# Designing a minibinder for 3-dehydroquinate dehydratase

The target is a 3-dehydroquinate dehydratase from Bacteroidota.

Target sequence: MNVFIINGVNLGQLGTREVDIYGHLSFDEYLRDLVNQYPDVNIDYLQEDDEGELAQAIAEARDYAGIILNPGAFTHTSVAVADAIRTTPCPVVEVHLSNIFGREPYRLRNMVSSYCIGSICGLGLDGYRLALEHILKKCSTR

Starting minibinder: MSELAFALFKRARELGAKLLVIHYPDGEQVVYFFNENFDVRLDITDMTPEEVLEKADEILEILKERR

Computed backbone of the complex, before any changes:
Amino acid sequence: MNVFIINGVNLGQLGTREVDIYGHLSFDEYLRDLVNQYPDVNIDYLQEDDEGELAQAIAEARDYAGIILNPGAFTHTSVAVADAIRTTPCPVVEVHLSNIFGREPYRLRNMVSSYCIGSICGLGLDGYRLALEHILKKCSTR
Amino acid sequence: MSELAFALFKRARELGAKLLVIHYPDGEQVVYFFNENFDVRLDITDMTPEEVLEKADEILEILKERR
Repeated sequence: MNVFIINGVNLGQLGTREVDIYGHLSFDEYLRDLVNQYPDVNIDYLQEDDEGELAQAIAEARDYAGIILNPGAFTHTSVAVADAIRTTPCPVVEVHLSNIFGREPYRLRNMVSSYCIGSICGLGLDGYRLALEHILKKCSTR
Repeated sequence: MSELAFALFKRARELGAKLLVIHYPDGEQVVYFFNENFDVRLDITDMTPEEVLEKADEILEILKERR
């Protein structure tokens, strides 16, 4: 079973803050640990800062049980990413590390979430594992 | 670049390897190939897609002979 994890703009620095040092790994180390926790799942990962390349990767994804997408700031600004989610045959779970609902009201407009099967926000890096567990549960009902 | 990423994912699956393609904000681009038996890092920042695929095939061929 294949799962695709995609991080958008400015997410390469995840896990570099001091809080992450005190019990959290850099994102790269978190991801390696996640992959090792699920040896029977093929997890592909892409970090892409370019809006067009990100949208293309989502739109062209095939044969995944699900996509776990952290679109970064594109959540609020990118029609291209939203259209890619509409185009891909793969179900998309949106993830944000921080609580995006506690920000300015216009930032509550989310161009992406309505096309995703769900969103996980404000739970830090664990959001990726929770999204993965949801995808695995959805597939295991058969 | 997404075409390159999917081509690399396909190659890694043939060996039972996990693959990570990362574009860092500072411009560095890296491909990791790993499983329980190996962990390889390839810096692709200044490589063409053709050079990346050629190098990846060389690495994967070496790893295949070790299986």

Every structure and effect reported here comes from computational prediction, not measurement.

## The binder's first helix and its sheet

Round 1 applies Ala5Val + Tyr24Ile + Glu36Pro to the starting binder, which has no reliable pose and so no contacts to describe. The variant ranks higher and becomes the incumbent. Binder Val5 rests on target Leu46, Pro36 grazes target Asn36, and Ile24 makes no consistent contact. Valine's extra hydrophobic bulk may help seat the helix, but the mutations cannot be credited separately.

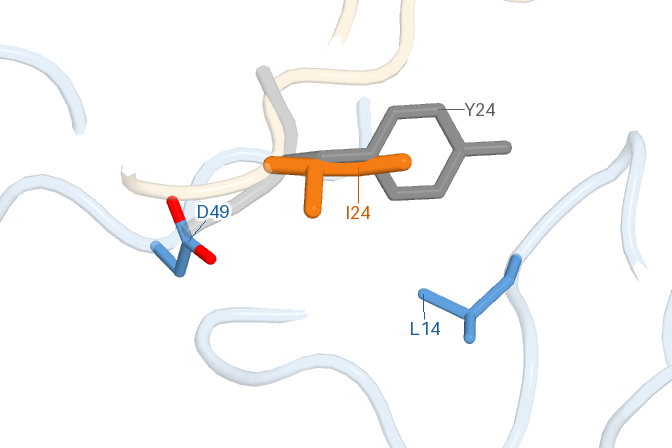
Tyr24Ile near target Leu14 and Asp49, with the old binder laid onto the new pose; old side chains are gray, new ones orange and target residues blue. Each close-up shows one of several predicted models, with close polar atoms joined by dashes; the text follows the consensus of the predictions, so the two can differ.

Round 2 tests Asn35Asp, at a loop position with no lasting target contact. The ranking is essentially unchanged, so the incumbent stays. The aspartate finds no partner either, and small contact losses at binder His23 and Pro25 seem to matter little.

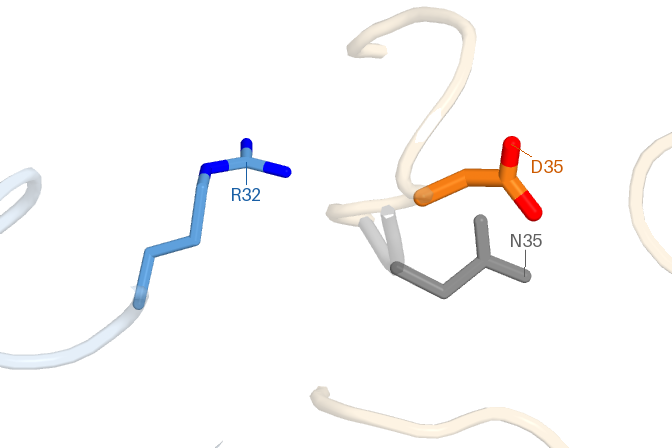
Asn35Asp with target Arg32.

Round 3 combines Phe6Leu + Phe9His + Arg41His. On the helix, binder Phe6 lies against target Phe4, Ala57, Glu60 and Ala61, and Phe9 against target Phe4, Asp44 and Tyr45; Arg41 has no regular partner. The mutations are predicted to weaken binding greatly, and no dependable pose remains. Disrupting the aromatic cluster around target Phe4 is the likely cause.

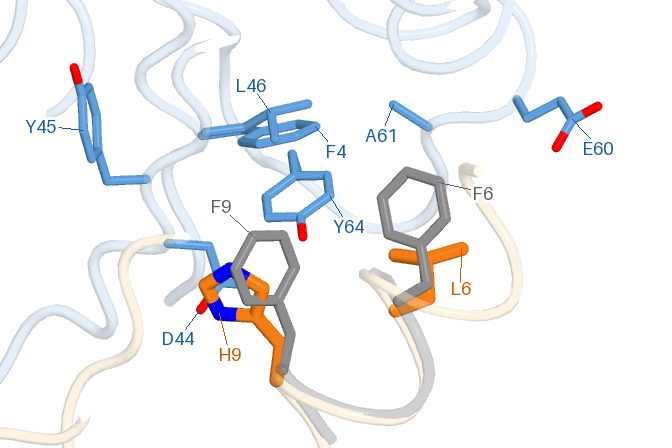
Phe6Leu + Phe9His laid onto the earlier pose, with target Phe4, Asp44, Tyr45 and Glu60.

Round 4 brings Val5Asp + Val21Leu + Glu28Asn. Both binder valines touch target Leu46, and Val21 also pairs its backbone with target Gln47, while Glu28 stays clear of the target. This variant ranks lower and has no reliable pose. A carboxylate against leucine is a plausible liability, though it is not tested alone.

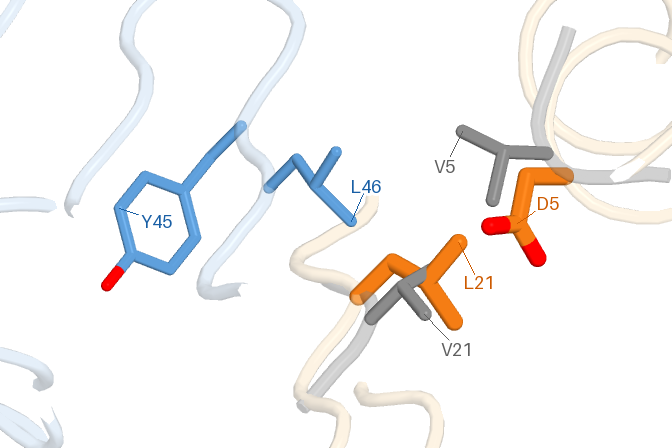
Val21Leu + Val5Asp with target Tyr45 and Leu46.

Round 5 tries Phe6His + Phe9Tyr + Asp39Leu, changing both rings beside target Phe4 and the aspartate that forms a salt bridge with target Arg32. Binding is predicted to be severely impaired, and the pose becomes uncertain. More polar rings and a missing charge pair could each contribute.

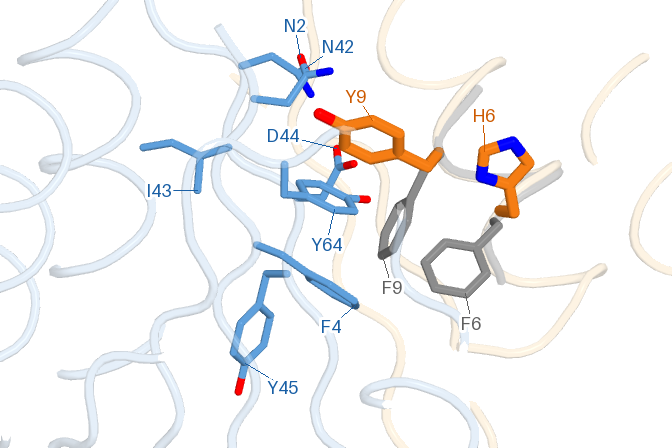
Phe6His + Phe9Tyr laid onto the earlier pose, with target Phe4, Asp44, Tyr45 and Tyr64.

Round 6 makes the single mutation Phe9Trp, replacing the ring that meets target Phe4, Asp44 and Tyr45. It ranks far lower, with no credible placement. Tryptophan is also aromatic, so its larger size or different shape probably does not fit this site.

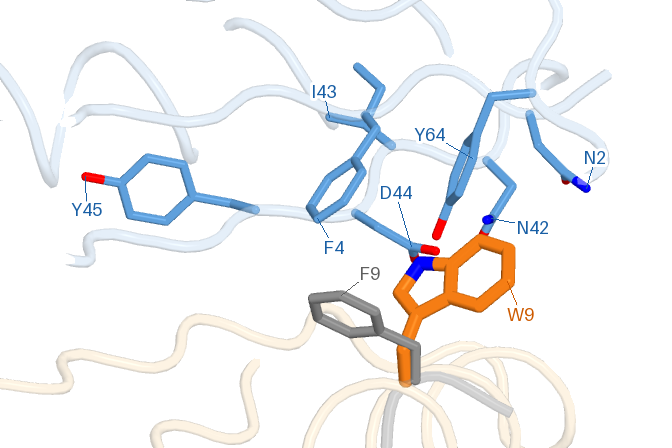
Phe9Trp laid onto the earlier pose, with target Phe4, Asp44 and Tyr45.

Round 7 introduces Leu20Gln + Glu28Ser + Tyr32Ile. Of these binder residues, only Leu20 has steady contacts, with target Leu31 and Tyr45. The variant ranks level with the incumbent, which is retained. Gln20 merely brushes target Tyr45, Ile32 grazes target Asp28, and Ser28 remains free. Leucine's packing therefore seems dispensable in this combination.

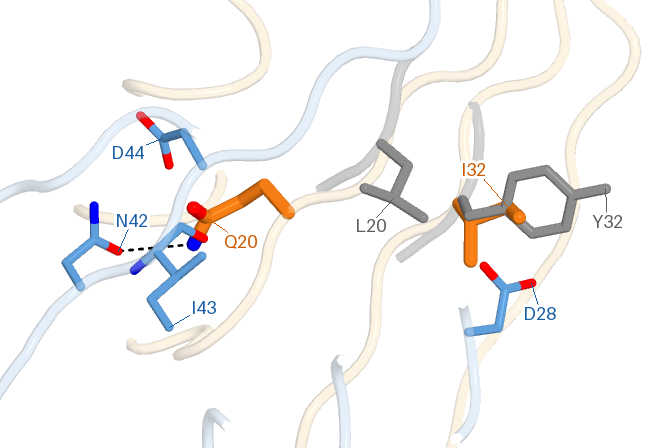
Leu20Gln + Tyr32Ile near target Asp28, Ile43 and Asp44, with the old binder laid onto the new pose.

Round 8 tests Phe9Asp + Ile22Val + Phe34Pro. Binder Phe9 sits by target Phe4, Asp44 and Tyr45, Ile22 lightly touches target Gln47, and Phe34 leans on target Arg32. The set is predicted to impair binding and yields no trustworthy pose. Aspartate would bring like charge near target Asp44, and proline, lacking a backbone NH, could disturb the binder's sheet.

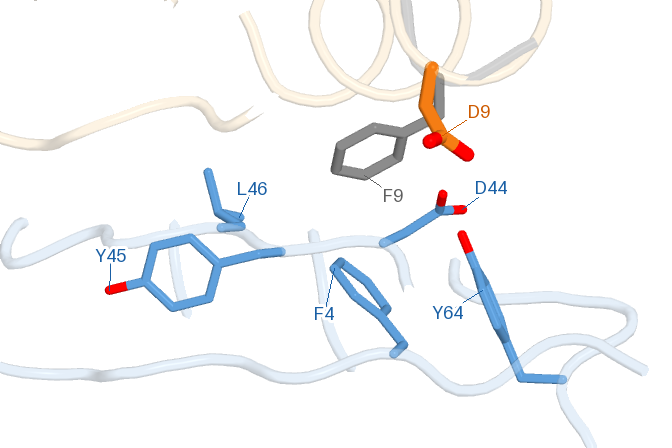
Phe9Asp laid onto the earlier pose, with target Phe4, Asp44 and Tyr45.

Round 9 combines Phe6Tyr + Leu19Val + His23Asn. Binder Phe6 occupies the patch around target Phe4 and Ala57, Leu19 skims target Tyr45, and His23 hydrogen-bonds to target Gln47 and Glu48. Predicted binding hardly changes, and the incumbent stands. Tyr6 packs against target Phe4, Glu60 and Tyr64 and hydrogen-bonds to the backbone of target Ala57 and Ala61, which may pay for accommodating its hydroxyl. Val19 behaves like the leucine, while Asn23 keeps histidine's partners and adds backbone pairing with target Asp49.

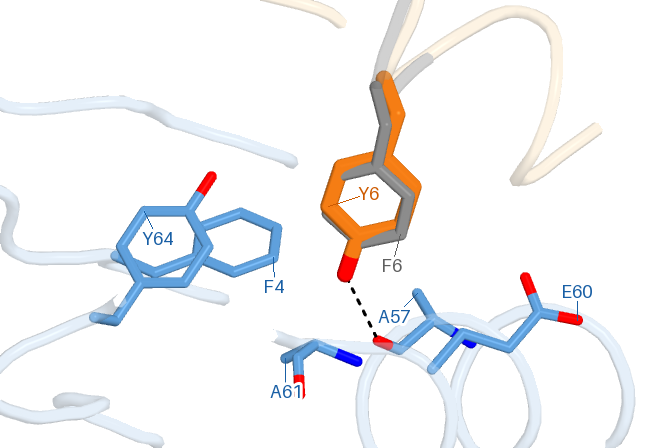
Phe6Tyr with target Phe4, Ala57, Glu60, Ala61 and Tyr64.

Round 10 applies Arg13Lys + Lys18Leu + Leu20Gly. Binder Arg13 touches target Asn42 and forms a salt bridge with target Asp44, Lys18 lies on target Val35, and Leu20 on target Leu31 and Tyr45. The ranking falls sharply and no firm pose survives. Lysine keeps the charge but lacks arginine's broad hydrogen-bonding group, and glycine may loosen the strand; the causes cannot be separated.

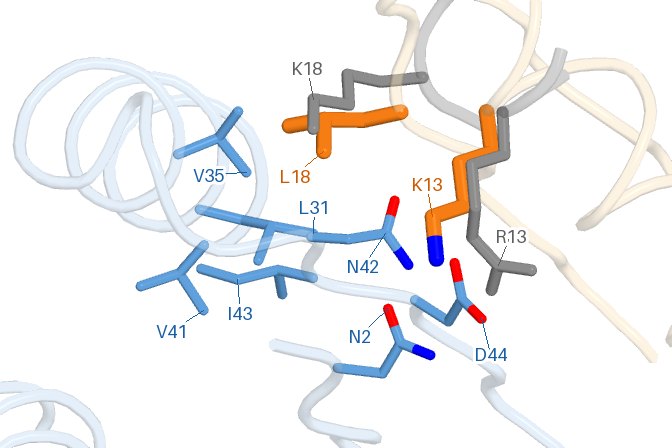
Arg13Lys + Lys18Leu laid onto the earlier pose, with target Val35, Asn42 and Asp44.

## The helix tip and the neighbouring strands

Round 11 tests Ser2Ile. The binder's serine touches target Gln56 and hydrogen-bonds to target Glu60. The mutation is predicted to strengthen binding and is carried forward. Ile2 spreads across target Glu53, Gln56 and Ala57, suggesting that covering this helical surface is worth more than an exposed hydrogen bond. Other contacts adjust too: binder Ile24 now meets target Asp49, and Tyr32 meets target Arg32.

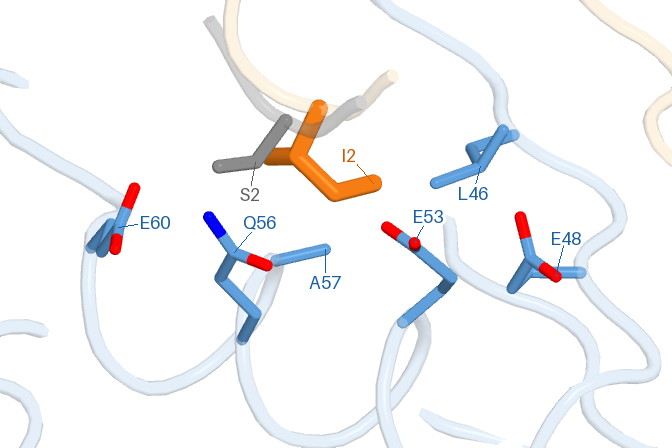
Ser2Ile with target Glu53, Gln56, Ala57 and Glu60.

Round 12 tries Leu20Val + Val21Arg + Phe34Leu. Binder Leu20 contacts target Leu31, Arg32 and Tyr45; Val21 pairs its backbone with target Tyr45 and Gln47 and touches target Leu46; Phe34 covers target Arg32 and Val35. The result ranks lower. The pose moves, leaving Val20 and Arg21 only glancing contact with target Tyr45, and Leu34 with target Arg32. Lost packing and strand pairing probably both count.

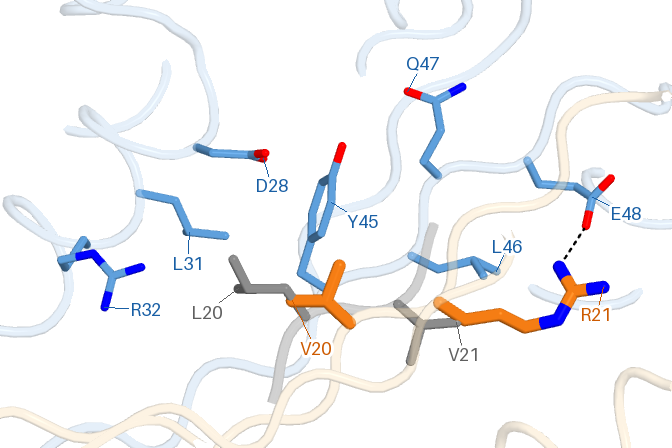
Val21Arg + Leu20Val with target Leu31, Tyr45, Leu46 and Gln47.

Round 13 makes Tyr32Asn alone, replacing a binder ring that lies against target Arg32. Predicted binding weakens. Asparagine scarcely reaches the arginine, and binder Arg13 and Ile24 lose their packing on target Asn2 and Asp49, respectively. In this pose, tyrosine's broad face appears to be useful.

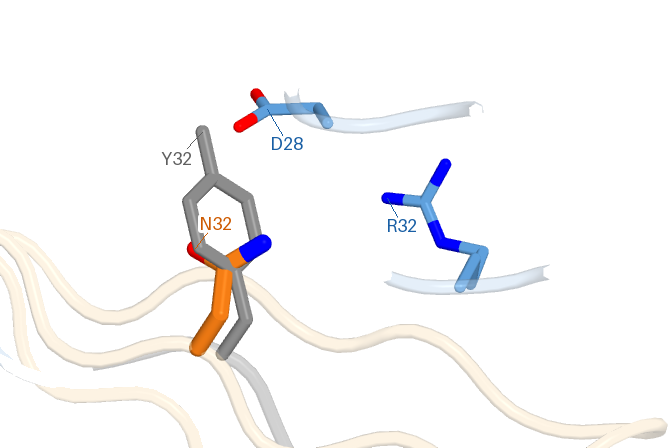
Tyr32Asn with target Asp28 and Arg32.

Round 14 isolates Phe9Tyr, adding a hydroxyl to the ring beside target Phe4, Asp44 and Tyr45. It ranks below the incumbent. Tyr9 hydrogen-bonds to the backbone of target Tyr45 but leaves target Phe4. Binder Val5 and Val21 lose target Leu46, and Val21 loses its backbone bond to target Gln47. The hydroxyl seems to win its bond by displacing the surrounding interface.

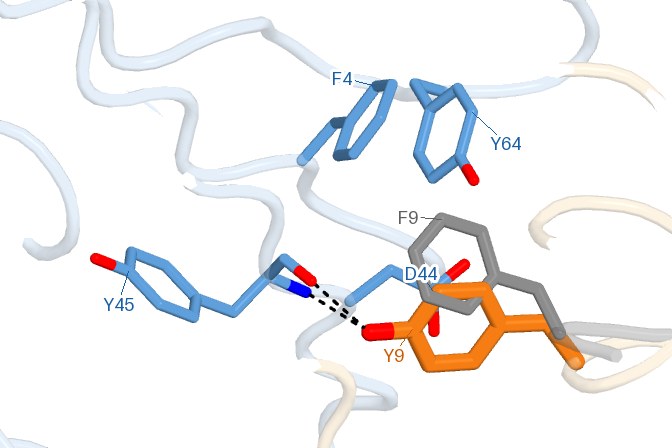
Phe9Tyr with target Phe4, Asp44, Tyr45 and Tyr64.

Round 15 combines Lys18Thr + Val21Ile + Tyr32His. Binder Lys18 touches target Val35 and hydrogen-bonds to the backbone of target Val41, Val21 runs alongside target Tyr45 to Gln47, and Tyr32 rests on target Arg32. Together they are predicted to impair binding. Ile21 preserves valine's contacts, but Thr18 drops the hydrogen bond, His32 hardly meets the arginine, and Val5 leaves target Leu46. These losses may outweigh new backbone pairing between binder Leu19 and target Tyr45.

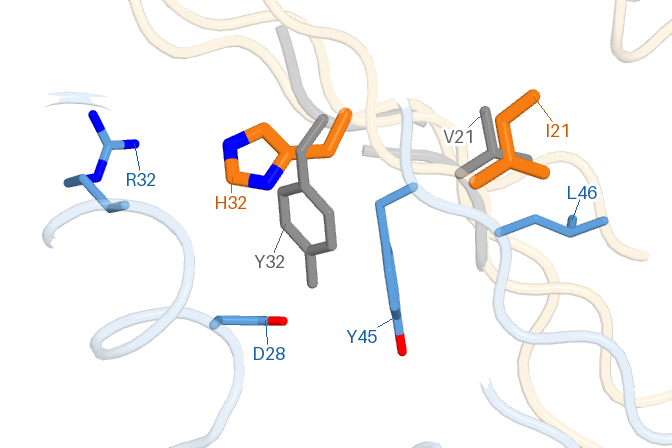
Val21Ile + Tyr32His with target Arg32, Tyr45 and Leu46.

Round 16 tests Ile2Met at the contact with target Glu53, Gln56 and Ala57. The two designs rank about equally, so isoleucine stays. Met2 keeps those partners and reaches target Leu46, which binder Val5 gives up. Either hydrophobic side chain apparently serves.

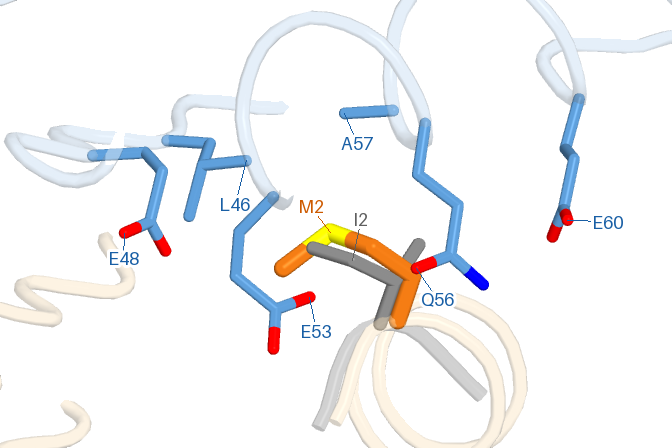
Ile2Met with target Leu46, Glu53, Gln56 and Ala57.

## The edge strand and the sheet face

Round 17 introduces Ala17Leu + Val21Ala + Pro25Gly. Binder Ala17 has no steady partner, Val21 pairs with target Tyr45 and Gln47 while touching target Leu46, and Pro25 skims target Glu48, Asp49 and Asp50. The variant ranks far higher and takes over as incumbent.

The pose shifts. Binder Ala21 now lies on target Tyr45, while Leu17 and Gly25 just brush target Asn42 and Asp49, respectively. Binder Lys18 gains backbone pairing with target Ile43 and a hydrogen bond to the backbone of target Pro39. Leu19 reaches target Leu31, which Leu20 leaves. The strand seems to have slid into a new register, perhaps helped by a smaller residue at 21 and the removal of proline, though no mutation is isolated.

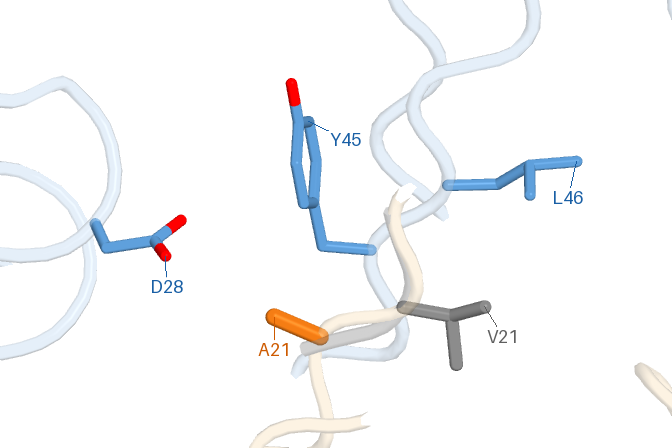
Val21Ala with target Asp28, Tyr45 and Leu46.

Round 18 applies Leu19Ala + Tyr32Asn + Phe34Ile. Binder Leu19 now contacts target Leu31, Arg32, Val35 and Ile43; Tyr32 only grazes target Asp28; Phe34 packs against target Asp28 and Arg32. The combination is predicted to improve binding and is kept. Ala19 retains target Val35, Ile34 extends to target Leu31, and Asn32 hydrogen-bonds to target Asp28. Smaller side chains may let the sheet settle against the target helix. Tyr32Asn ranked lower in round 13, so its effect probably depends on the pose or its companion mutations.

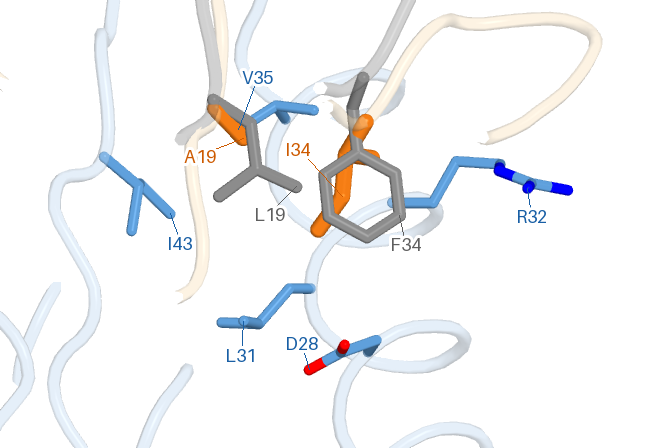
Leu19Ala + Phe34Ile with target Asp28, Leu31, Arg32, Val35 and Ile43.

## The interface as a whole

The best design carries the mutations of rounds 1, 11, 17 and 18. It ranks far above the start and has a confidently predicted interface.

Final minibinder: MIELVFALFKRARELGLKALAIHIGDGEQVVNFINPNFDVRLDITDMTPEEVLEKADEILEILKERR

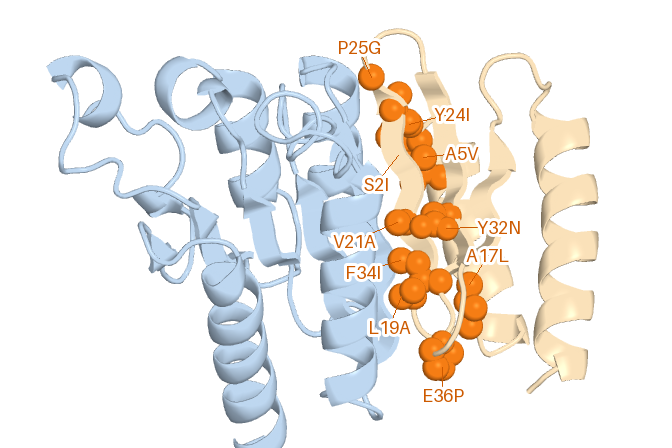
The final complex, with the target pale blue, the binder pale orange and side chains that differ from the start as orange spheres.

The predictions favor a binder that lays a hydrophobic helix face beside an edge strand paired with the target's sheet. On the helix, they favor isoleucine or methionine at binder position 2 over target Ala57, valine at 5 against target Leu46, and phenylalanine at 6 and 9 around target Phe4. Position 6 appears to tolerate tyrosine, whereas every variant replacing Phe9 ranks lower.

The strand pairing runs through the backbones of binder Lys18, Leu20, Ile22 and Ile24, opposite target Ile43, Tyr45, Gln47 and Asp49. In this register, the favored design has small residues at binder positions 19 and 21, isoleucine at 34 against target Leu31, and Asn32 and His23 hydrogen-bonding to target Asp28. Salt bridges join binder Arg13 to target Asp44 and binder Asp39 to target Arg32, although neither is tested alone.

The clearest thing to avoid is enlarging Phe9 or adding a hydroxyl to it. With less certainty, the predictions also disfavor charged residues at binder positions 5, 9 and 21, and glycine or proline in the middle of a strand.